User: A tryptophan in a helix of the target lies against the first binding loop of a nanobody. The target is a CPCC family cysteine-rich protein from Micromonospora taraxaci, possibly a single domain of it.

Target sequence: MAEAGSGTYACPCCRHPTLEGRGHFQICFACGWEDDGQDDEDADTVWGGPNGSLSLTEARRAYAERPVSLADARRAFAERQARWERRRRRPAPETG

Starting nanobody: EVQLVESGGGLVQPGGSLRLSCVGSGRTDLILAMGWYRQAPGQEPEFLARILVFGITNYADSVKGRFTISRDLAKSTVYLQMDYLKPEDTAVYYCNAGLGLRKGHAWGQGTQVTVSS

Folding the sequences together gives this model.
């Protein structure tokens, strides 16, 4: 495992550079895969754990049917955060 | 911080159906995946189903074909439709949310499902 000098690591499912490192159980914001350390050599094996009964191969196939560009994934995630920030700043009724 | 509250559990006869709901609140913008687990007394927790932020679903073999996970992104809500229920489905059902920004997971407090005549 080589440390990238300045980059974000590629998610093994969608290949977008969304991970801060490999095998740290970070959830990819572009496809939702939780990185348990699986990659090509283990892809057909169900590891269990955070991805349940989903193998990496199955996750890759499912993602390929509805892929999302990195730009679209970043925008969607940022928009959800911005919406939450606007609501947190406004005094809103506790009940409606 | 993300809070999850399950509802919809109860007593049902074998062959019946239930629909569980799980509503997220707080930092719901962090939610990247939502799912369901269950635990019966004296047993290990069991993964049931998960839905990822872009719609990909995954099911445990034990419930495939009988349970259906779905979501309402606008309401930060996930559902579990459970059909053809059997006594062995009796358990406490827990909602789980996988979070971005390395915030781990959030769990609900659970809702009891009892399948008995």
């Amino acid at each position: 495992m080589a440390e990238a000098g300045s980059g974000t690591y590629a998610c093994p499912c969608c290949r977008h550079p969304t991970l801060e490192g490999r095998g740290h159980f970070q959830i990819c914001f572009a496809c939702g895969w939780e990185d348990d350390g699986q990659d090509d050599e283990d892809a057909d094996t169900v590891w269990g754990g955070p991805n349940g009964s989903l193998s990496l191969t199955e996750a890759r196939r499912a993602y390929a049917e509805r892929p999302v560009s990195l730009a679209d994934a970043r925008r969607a995630f940022a928009e959800r955060q911005a919406r939450w920030e606007r609501r947190r700043r406004r005094p809103a009724p506790e009940t409606g | 911080e993300v809070q999850l509250v399950e509802s919809g559990g109860g007593l049902v006869q074998p062959g019946g159906s239930l629909r569980l709901s799980c509503v997220g609140s707080g930092r719901t913008d962090l939610i990247l995946a939502m799912g369901w687990y269950r635990q019966a007394p004296g047993q290990e927790p069991e993964f049931l189903a998960r839905i990822l932020v872009f719609g990909i679903t995954n099911y445990a073999d034990s419930v495939k074909g009988r349970f259906t996970i779905s979501r309402d992104l606008a309401k930060s809500t996930v559902y579990l439709q459970m059909d053809y229920l059997k006594p062995e489905d009796t358990a406490v059902y827990y909602c789980n949310a996988g979070l971005g920004l390395r915030k781990g997971h959030a769990w609900g407090q659970g809702t009891q499902v009892t399948v008995s005549s």

How does the nanobody sit?

Model: Every structure and binding effect here comes from computation, and none from laboratory measurement. With both chains numbered sequentially, without an antibody scheme, that tryptophan is target Trp84, and binder Gly26, Arg27 and Asp29 in CDR1 meet it. CDR2 reaches the target loop from Pro50 to Leu54, while CDR3 meets target Glu20, Glu34 and Phe77. Each design is compared with the parent, meaning the best design so far.

User: Binder Leu32 in CDR1 rests against target Ile27, Phe29 and Phe77. Does p.Leu32Phe make the binder stick better?

Model: No, predicted binding is far worse, and no reliable pose emerges. The patch is hydrophobic, but a rigid ring may be the wrong shape for it.

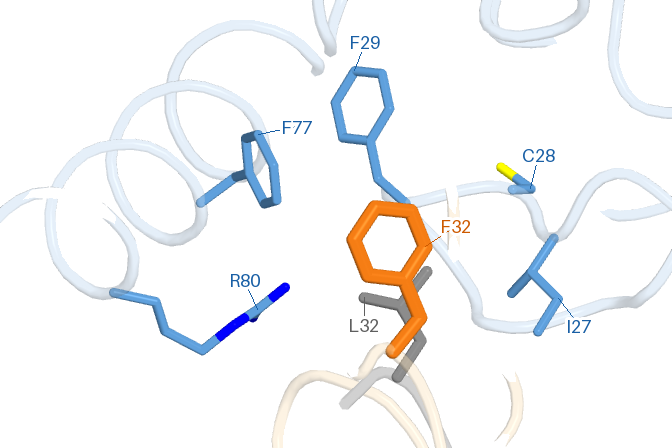
The p.Leu32Phe swap near target Ile27, Phe29 and Phe77, with the old side chain gray, the new one orange and target residues blue. Each close-up shows one of several predicted models, with close polar atoms joined by dashes; some don't hold up in repeat predictions, and the text doesn't count them.

User: Suppose p.Phe54Leu is introduced in CDR2, where the phenylalanine lies against target Ala30 and Val68. What happens?

Model: Binding probably weakens, and the binder's placement becomes uncertain. Leucine may cover this nonpolar surface less fully than the ring does.

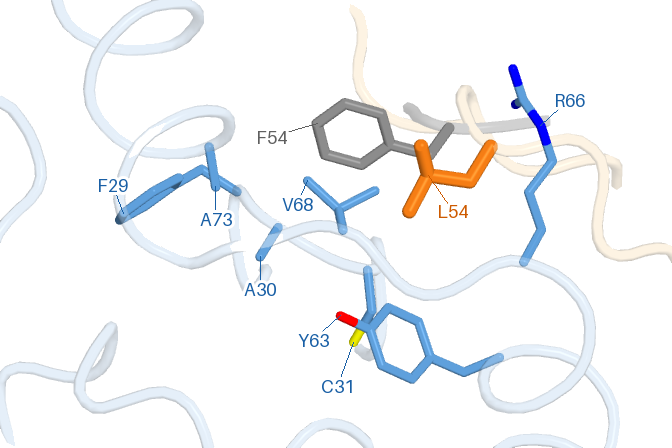
The p.Phe54Leu swap near target Ala30 and Val68.

User: Binder Val53 in CDR2 only grazes target Arg80. How would p.Val53Ile fare?

Model: Likely on par with the parent, so valine stays. Isoleucine does lean on Arg80, but extra contact with a flexible side chain may be worth little.

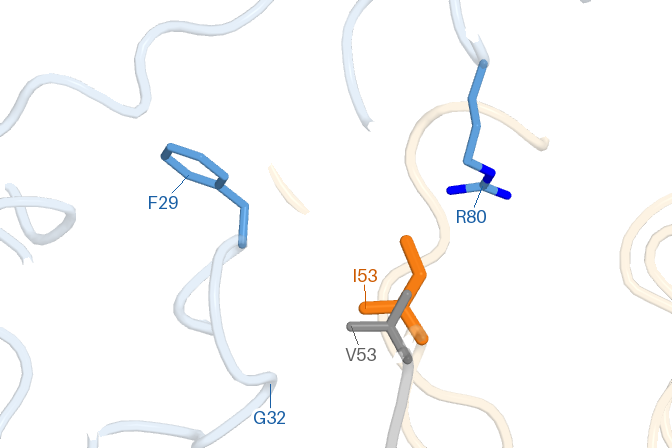
The p.Val53Ile swap beside target Arg80.

User: Binder Asp29 nestles against target Arg80, Gln81 and Trp84. Does p.Asp29Ser outperform the parent?

Model: No, it is predicted to underperform, with no dependable pose. Serine is shorter and lacks a negative charge that may suit this arginine-rich helix.

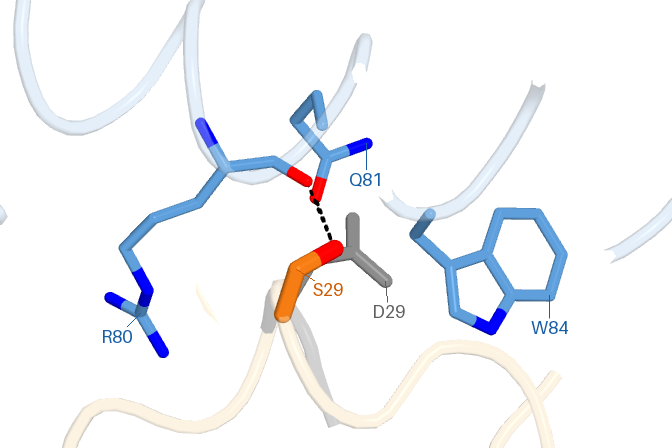
The p.Asp29Ser swap beside target Arg80, Gln81 and Trp84.

User: Binder Lys103 in CDR3 has no lasting contact with the target. Does p.Lys103Asn help?

Model: Yes, predicted binding improves, and this design becomes the parent. Asn103 makes no lasting contact either, but the pose shifts. Binder Phe47 gains target Gly49 and Pro50, and binder Arg50 forms a salt bridge with target Glu34. Binder Asn58, Arg102 and His105 lose their packing against target Leu54, Gln26 and Glu34, respectively. The effect seems indirect, perhaps through loop shape or reduced positive charge.

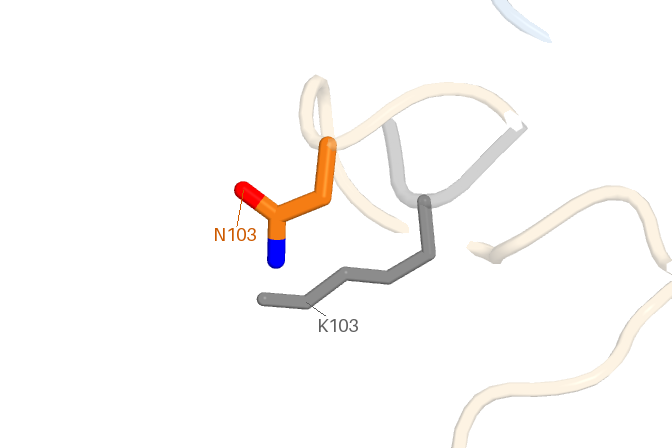
The p.Lys103Asn swap, with no target residue near enough to draw.

User: Suppose this parent takes p.Leu32Ile, at the leucine touching target Ile27, Phe29 and Phe77. What follows?

Model: Binding probably weakens sharply, and no convincing pose is found. Isoleucine matches leucine in size but branches nearer the backbone, so shape appears to matter as well as hydrophobicity.

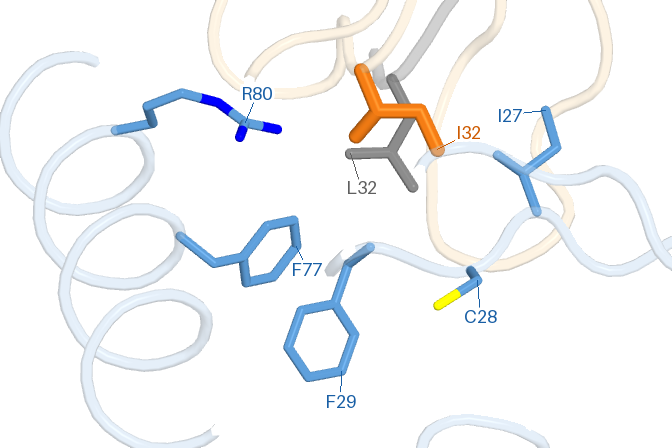
The p.Leu32Ile swap near target Ile27, Phe29 and Phe77.

User: Binder Asp29 now lies against target Gln81 and Trp84. How would p.Asp29Ser fare on this parent?

Model: Likely worse. Ser29 keeps Trp84 and hydrogen-bonds through its backbone to target Arg80, while binder Asn103 gains a backbone bond with target His24. The Gln81 contact disappears, which suggests that aspartate's reach or charge counts for more than those additions.

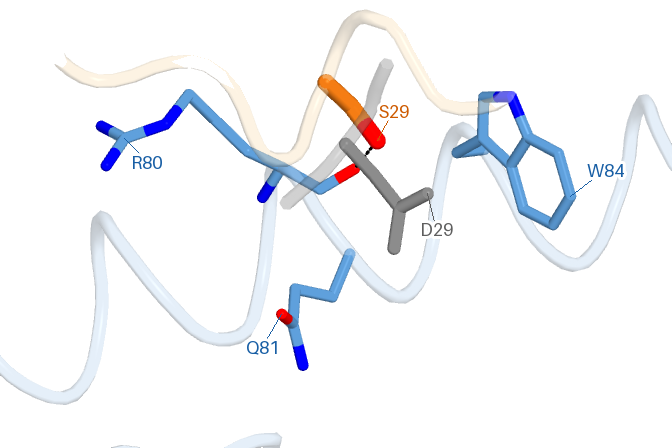
The p.Asp29Ser swap with target Arg80, Gln81 and Trp84.

User: Binder Asn58 in CDR2 sits against target Asn51. Does p.Asn58Ser beat the parent?

Model: No, it is predicted to fall far behind, and its pose is unresolved. Serine is polar too, but may be too short to meet this loop as the amide does.

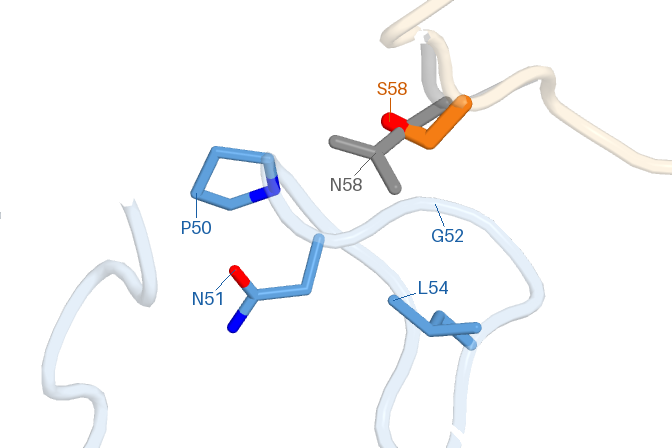
The p.Asn58Ser variant laid onto the earlier design's pose, near target Pro50, Asn51 and Leu54.

User: In CDR2, Val53 now rests on target Arg80, and Ile56 just brushes target Cys31. Does p.Val53Leu/p.Ile56Phe strengthen binding?

Model: No, predicted binding is much worse, with no trustworthy pose. The larger side chains might crowd the loop, but this design cannot separate their effects.

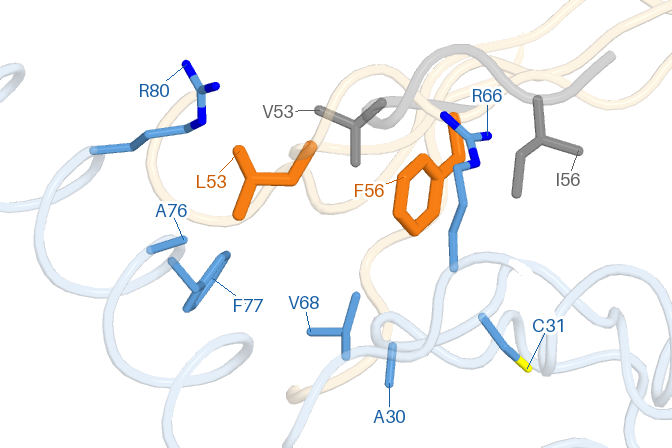
The p.Val53Leu/p.Ile56Phe swaps near target Cys31, Val68 and Arg80.

User: Binder Ile31 in CDR1 hardly reaches target Arg80, and Asn58 meets target Asn51. Suppose the design carries p.Ile31Val/p.Asn58Ser?

Model: Binding probably drops steeply, and the binder finds no settled placement. The serine swap alone has a similar predicted cost, so this says little about Val31.

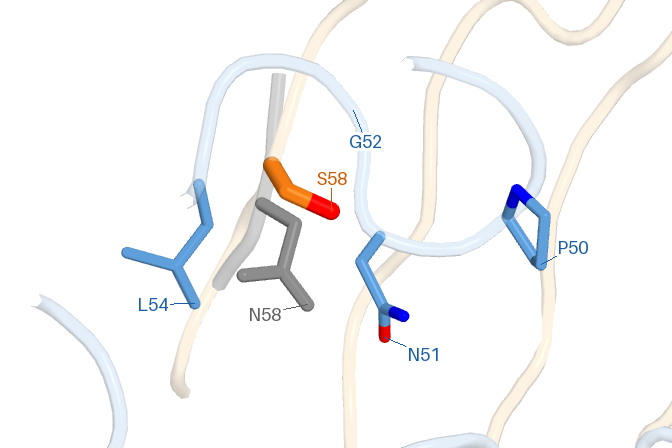
The p.Asn58Ser swap of this pair, near target Pro50, Asn51 and Leu54.

User: Binder Ile56 skims target Cys31, and Gly100 in CDR3 skims target Gln26. How would p.Ile56Phe/p.Gly100Met fare?

Model: Likely better, and both swaps pass into the new parent. Met100 lies against target Ala4 and Phe77, while Phe56 has no persistent contact. A flexible hydrophobic chain filling space that glycine leaves empty is a plausible explanation, though neither swap is tested alone.

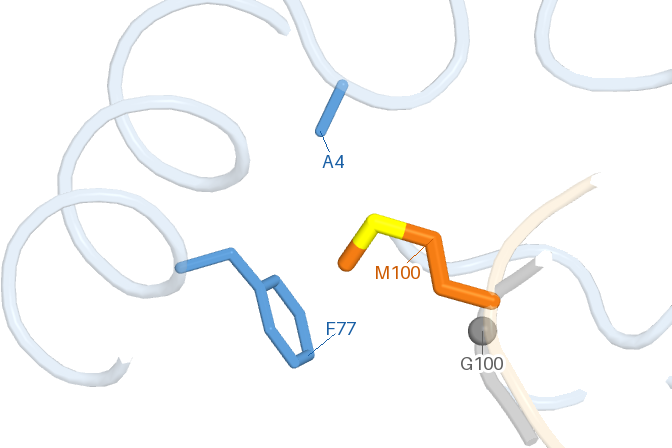
The p.Gly100Met swap of this pair, beside target Ala4 and Phe77.

User: Binder Tyr59 in CDR2 bonds backbone to backbone with target Ser53. His105 in CDR3 hydrogen-bonds to target Glu34 and the backbone of target Phe25. Does p.Tyr59Ser/p.His105Tyr outperform the parent?

Model: No, it is predicted to do far worse, without a credible pose. Tyrosine may be unable to reproduce histidine's two bonds. Serine could keep the backbone bond at 59, but losing the ring might unsettle that segment, so either swap could be responsible.

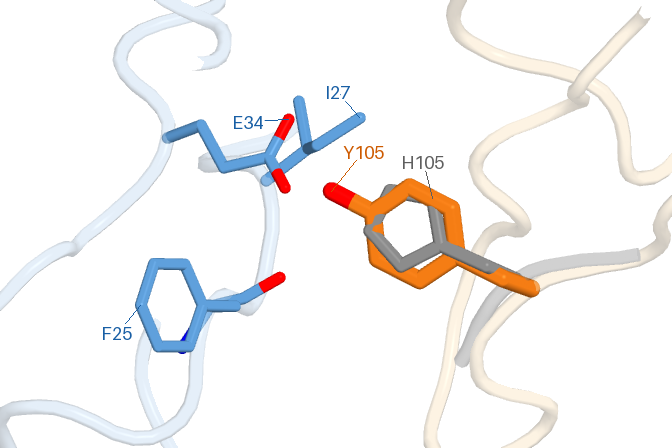
The p.His105Tyr swap of this pair, laid onto the earlier design's pose, near target Phe25, Ile27 and Glu34.

User: Does p.Asn58Tyr improve binding, in place of the asparagine against target Asn51?

Model: No, predicted binding is far worse. Tyr58 touches target Asn51 and Leu54, and binder Phe56 reaches target Ala62. However, binder Phe47 loses target Gly49 and Pro50, and binder Arg50 loses its bond to the backbone of target Gly32. The ring seems to gain its contacts at its neighbours' expense.

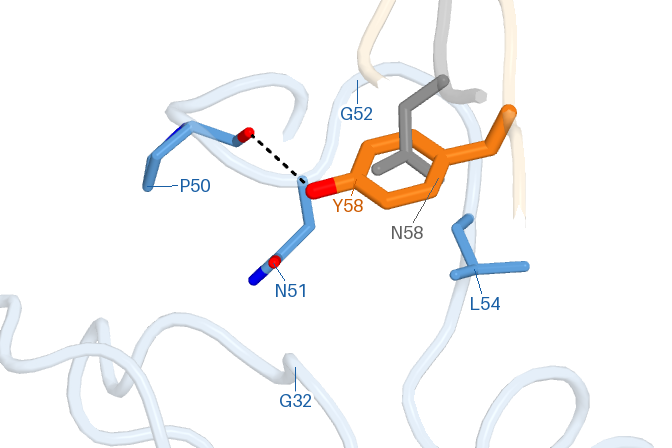
The p.Asn58Tyr swap near target Pro50, Asn51 and Leu54.

User: Binder Leu101 in CDR3 now makes only glancing contact with target Ala4, Glu20 and Gln26. Suppose p.Leu101Ser is introduced?

Model: Binding likely improves, and this design becomes the parent. Ser101 lightly brushes target Gly5, Ser6, Glu20 and Gln26, and binder Asp29 gains a hydrogen bond to target Gln81. A small polar residue may suit these mostly polar surroundings better than a poorly buried leucine.

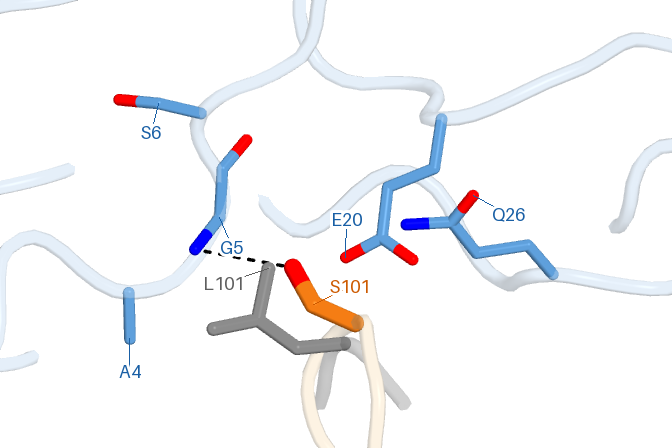
The p.Leu101Ser swap near target Gly5, Ser6, Glu20 and Gln26.

User: Binder Leu32 currently touches target Ile27 and Phe29. How would p.Leu32Tyr fare?

Model: Likely far worse than the parent. Tyr32 keeps both contacts, adds target Phe77 and hydrogen-bonds to the Ile27 backbone. But the pose shifts: although binder Arg50 gains target Ile27, binder Gly26 and Asp29 lose their bonds to target Trp84 and Gln81, and binder Phe47 leaves target Gly49. Fitting the ring apparently disturbs CDR1's hold on the helix.

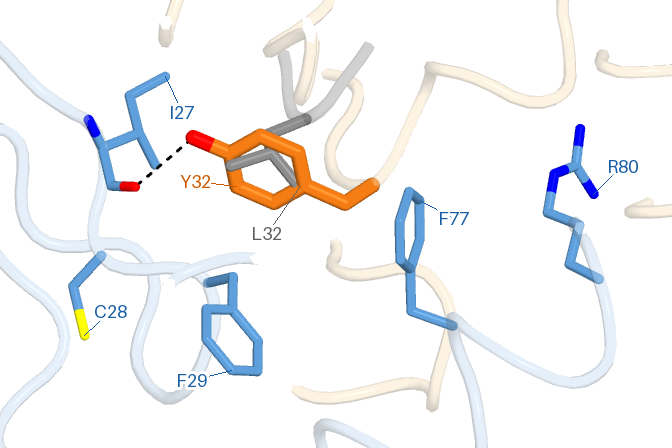
The p.Leu32Tyr swap near target Ile27, Phe29 and Phe77.

User: Here binder Asn58 both touches target Asn51 and hydrogen-bonds to its backbone. Does p.Asn58Tyr outperform this parent?

Model: No, it is predicted to underperform by a wide margin. Tyr58 keeps those contacts and adds target Leu54, while binder Phe54 and Phe56 gain nonpolar contacts. Yet binder Phe47 again loses target Gly49 and Pro50, and binder Asp29 loses its bond to target Gln81. With serine also faring poorly, position 58 seems to need asparagine's intermediate size.

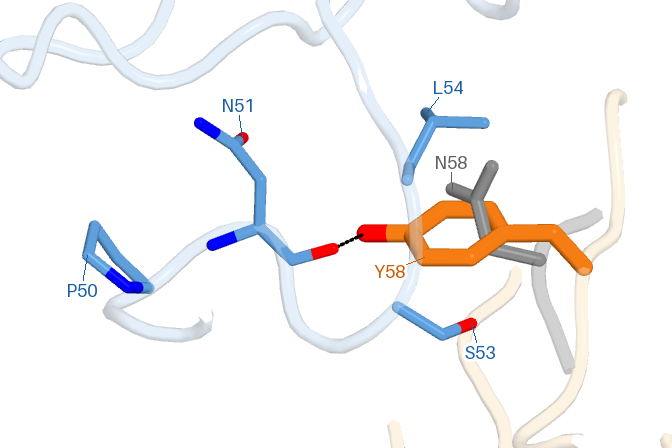
The p.Asn58Tyr swap, with the old binder laid onto the new pose, near target Asn51, Ser53 and Leu54.

User: Binder Leu52 in CDR2 lies on target Gly32, and Ser101 grazes target Gly5, Ser6, Glu20 and Gln26. Does p.Leu52Ile/p.Ser101Met tighten binding?

Model: No, predicted binding is much weaker. Ile52 touches target Cys31 and Gly32, while Met101 finds no stable partner. Binder Leu32 gains target Phe77, binder Phe54 trades target Cys31 for Ala73 and Ala76, and binder Phe47 loses target Gly49 and Pro50. Altered branching at 52 or an unburied hydrophobic chain at 101 could each contribute.

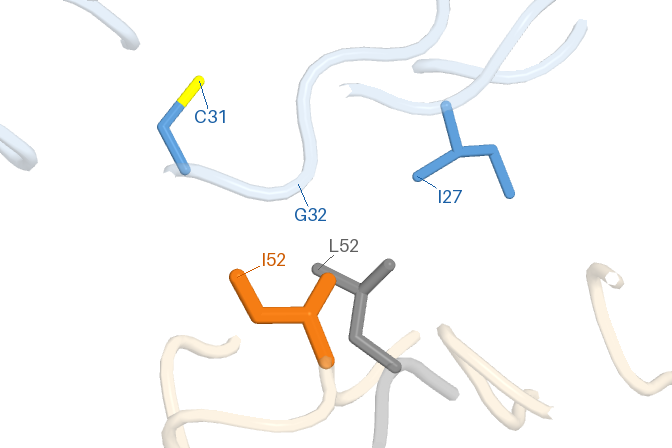
The p.Leu52Ile swap of this pair, near target Ile27, Cys31 and Gly32.

User: Suppose the present parent takes p.Leu32Ile, where leucine meets target Ile27 and Phe29. What happens?

Model: Binding probably weakens greatly, again with no reliable pose. The intervening swaps do not seem to make isoleucine's branching any easier to accommodate.

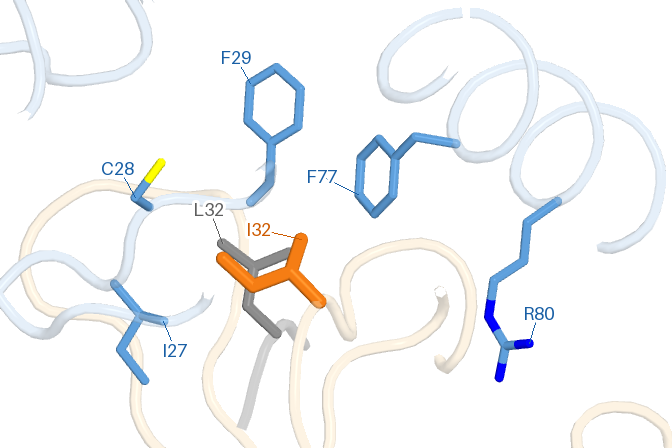
The p.Leu32Ile swap with target Ile27, Phe29 and Phe77.

User: With binder Leu32 on target Ile27 and Phe29, and binder Val53 on target Arg80, how would p.Leu32Ile/p.Val53Phe fare?

Model: Likely far worse. Ile32 keeps both partners and adds target Phe77, and Phe53 lies against target Phe29, Ala76 and Phe77. Binder Thr28, Tyr37 and Phe47 gain contacts, but binder Gly26 loses its bond to target Trp84, Asp29 its packing on target Gln81, and Phe47 its contact with target Gly49. Isoleucine alone has a similar predicted cost, so the ring does not rescue it, and its own effect is unclear.

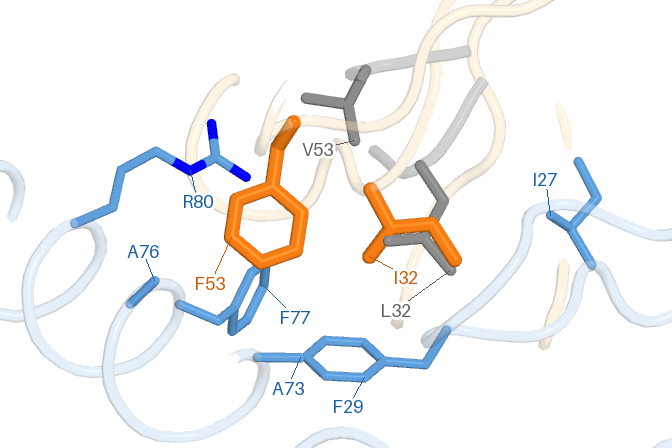
The p.Leu32Ile/p.Val53Phe swaps near target Ile27, Phe29, Ala76 and Phe77.

User: Which design comes out best overall?

Model: The one carrying p.Ile56Phe/p.Gly100Met/p.Leu101Ser/p.Lys103Asn. It is predicted to bind far better than the starting nanobody, with moderate confidence in the modelled interface.

Its sequence: EVQLVESGGGLVQPGGSLRLSCVGSGRTDLILAMGWYRQAPGQEPEFLARILVFGFTNYADSVKGRFTISRDLAKSTVYLQMDYLKPEDTAVYYCNAGLMSRNGHAWGQGTQVTVSS

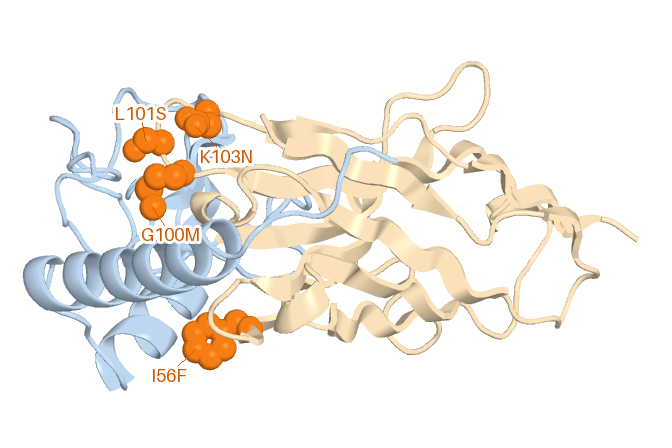
The whole final complex, with the target pale blue, the binder pale orange and the side chains that differ from the start as orange spheres.

User: What does this target want from a binder?

Model: At the helix, the predictions favor binder Gly26 and Arg27 against target Trp84, with aspartate at 29 reaching target Gln81. Against target Ile27 and Phe29, they favor leucine at 32 over isoleucine or an aromatic ring.

At the target loop from Gly49 to Ser53, they favor asparagine at 58, with binder Phe47 seated alongside and Arg50 bridging to target Glu34. Phenylalanine is preferred to leucine at 54, while valine and isoleucine do equally well at 53.

In CDR3, they favor a small polar residue at 101 and asparagine over lysine at 103. Methionine at 100 reaches target Ala4, Phe29 and Phe77, though its support is shared with Phe56. Binder Arg102 pairs with target Glu20, and His105 bonds to target Phe25 and Glu34.

The predictions argue against shortening residues 29 or 58, and against bulk at 32 or 58 that adds local contacts while loosening the hold on target Trp84, Gln81 or the Gly49 loop.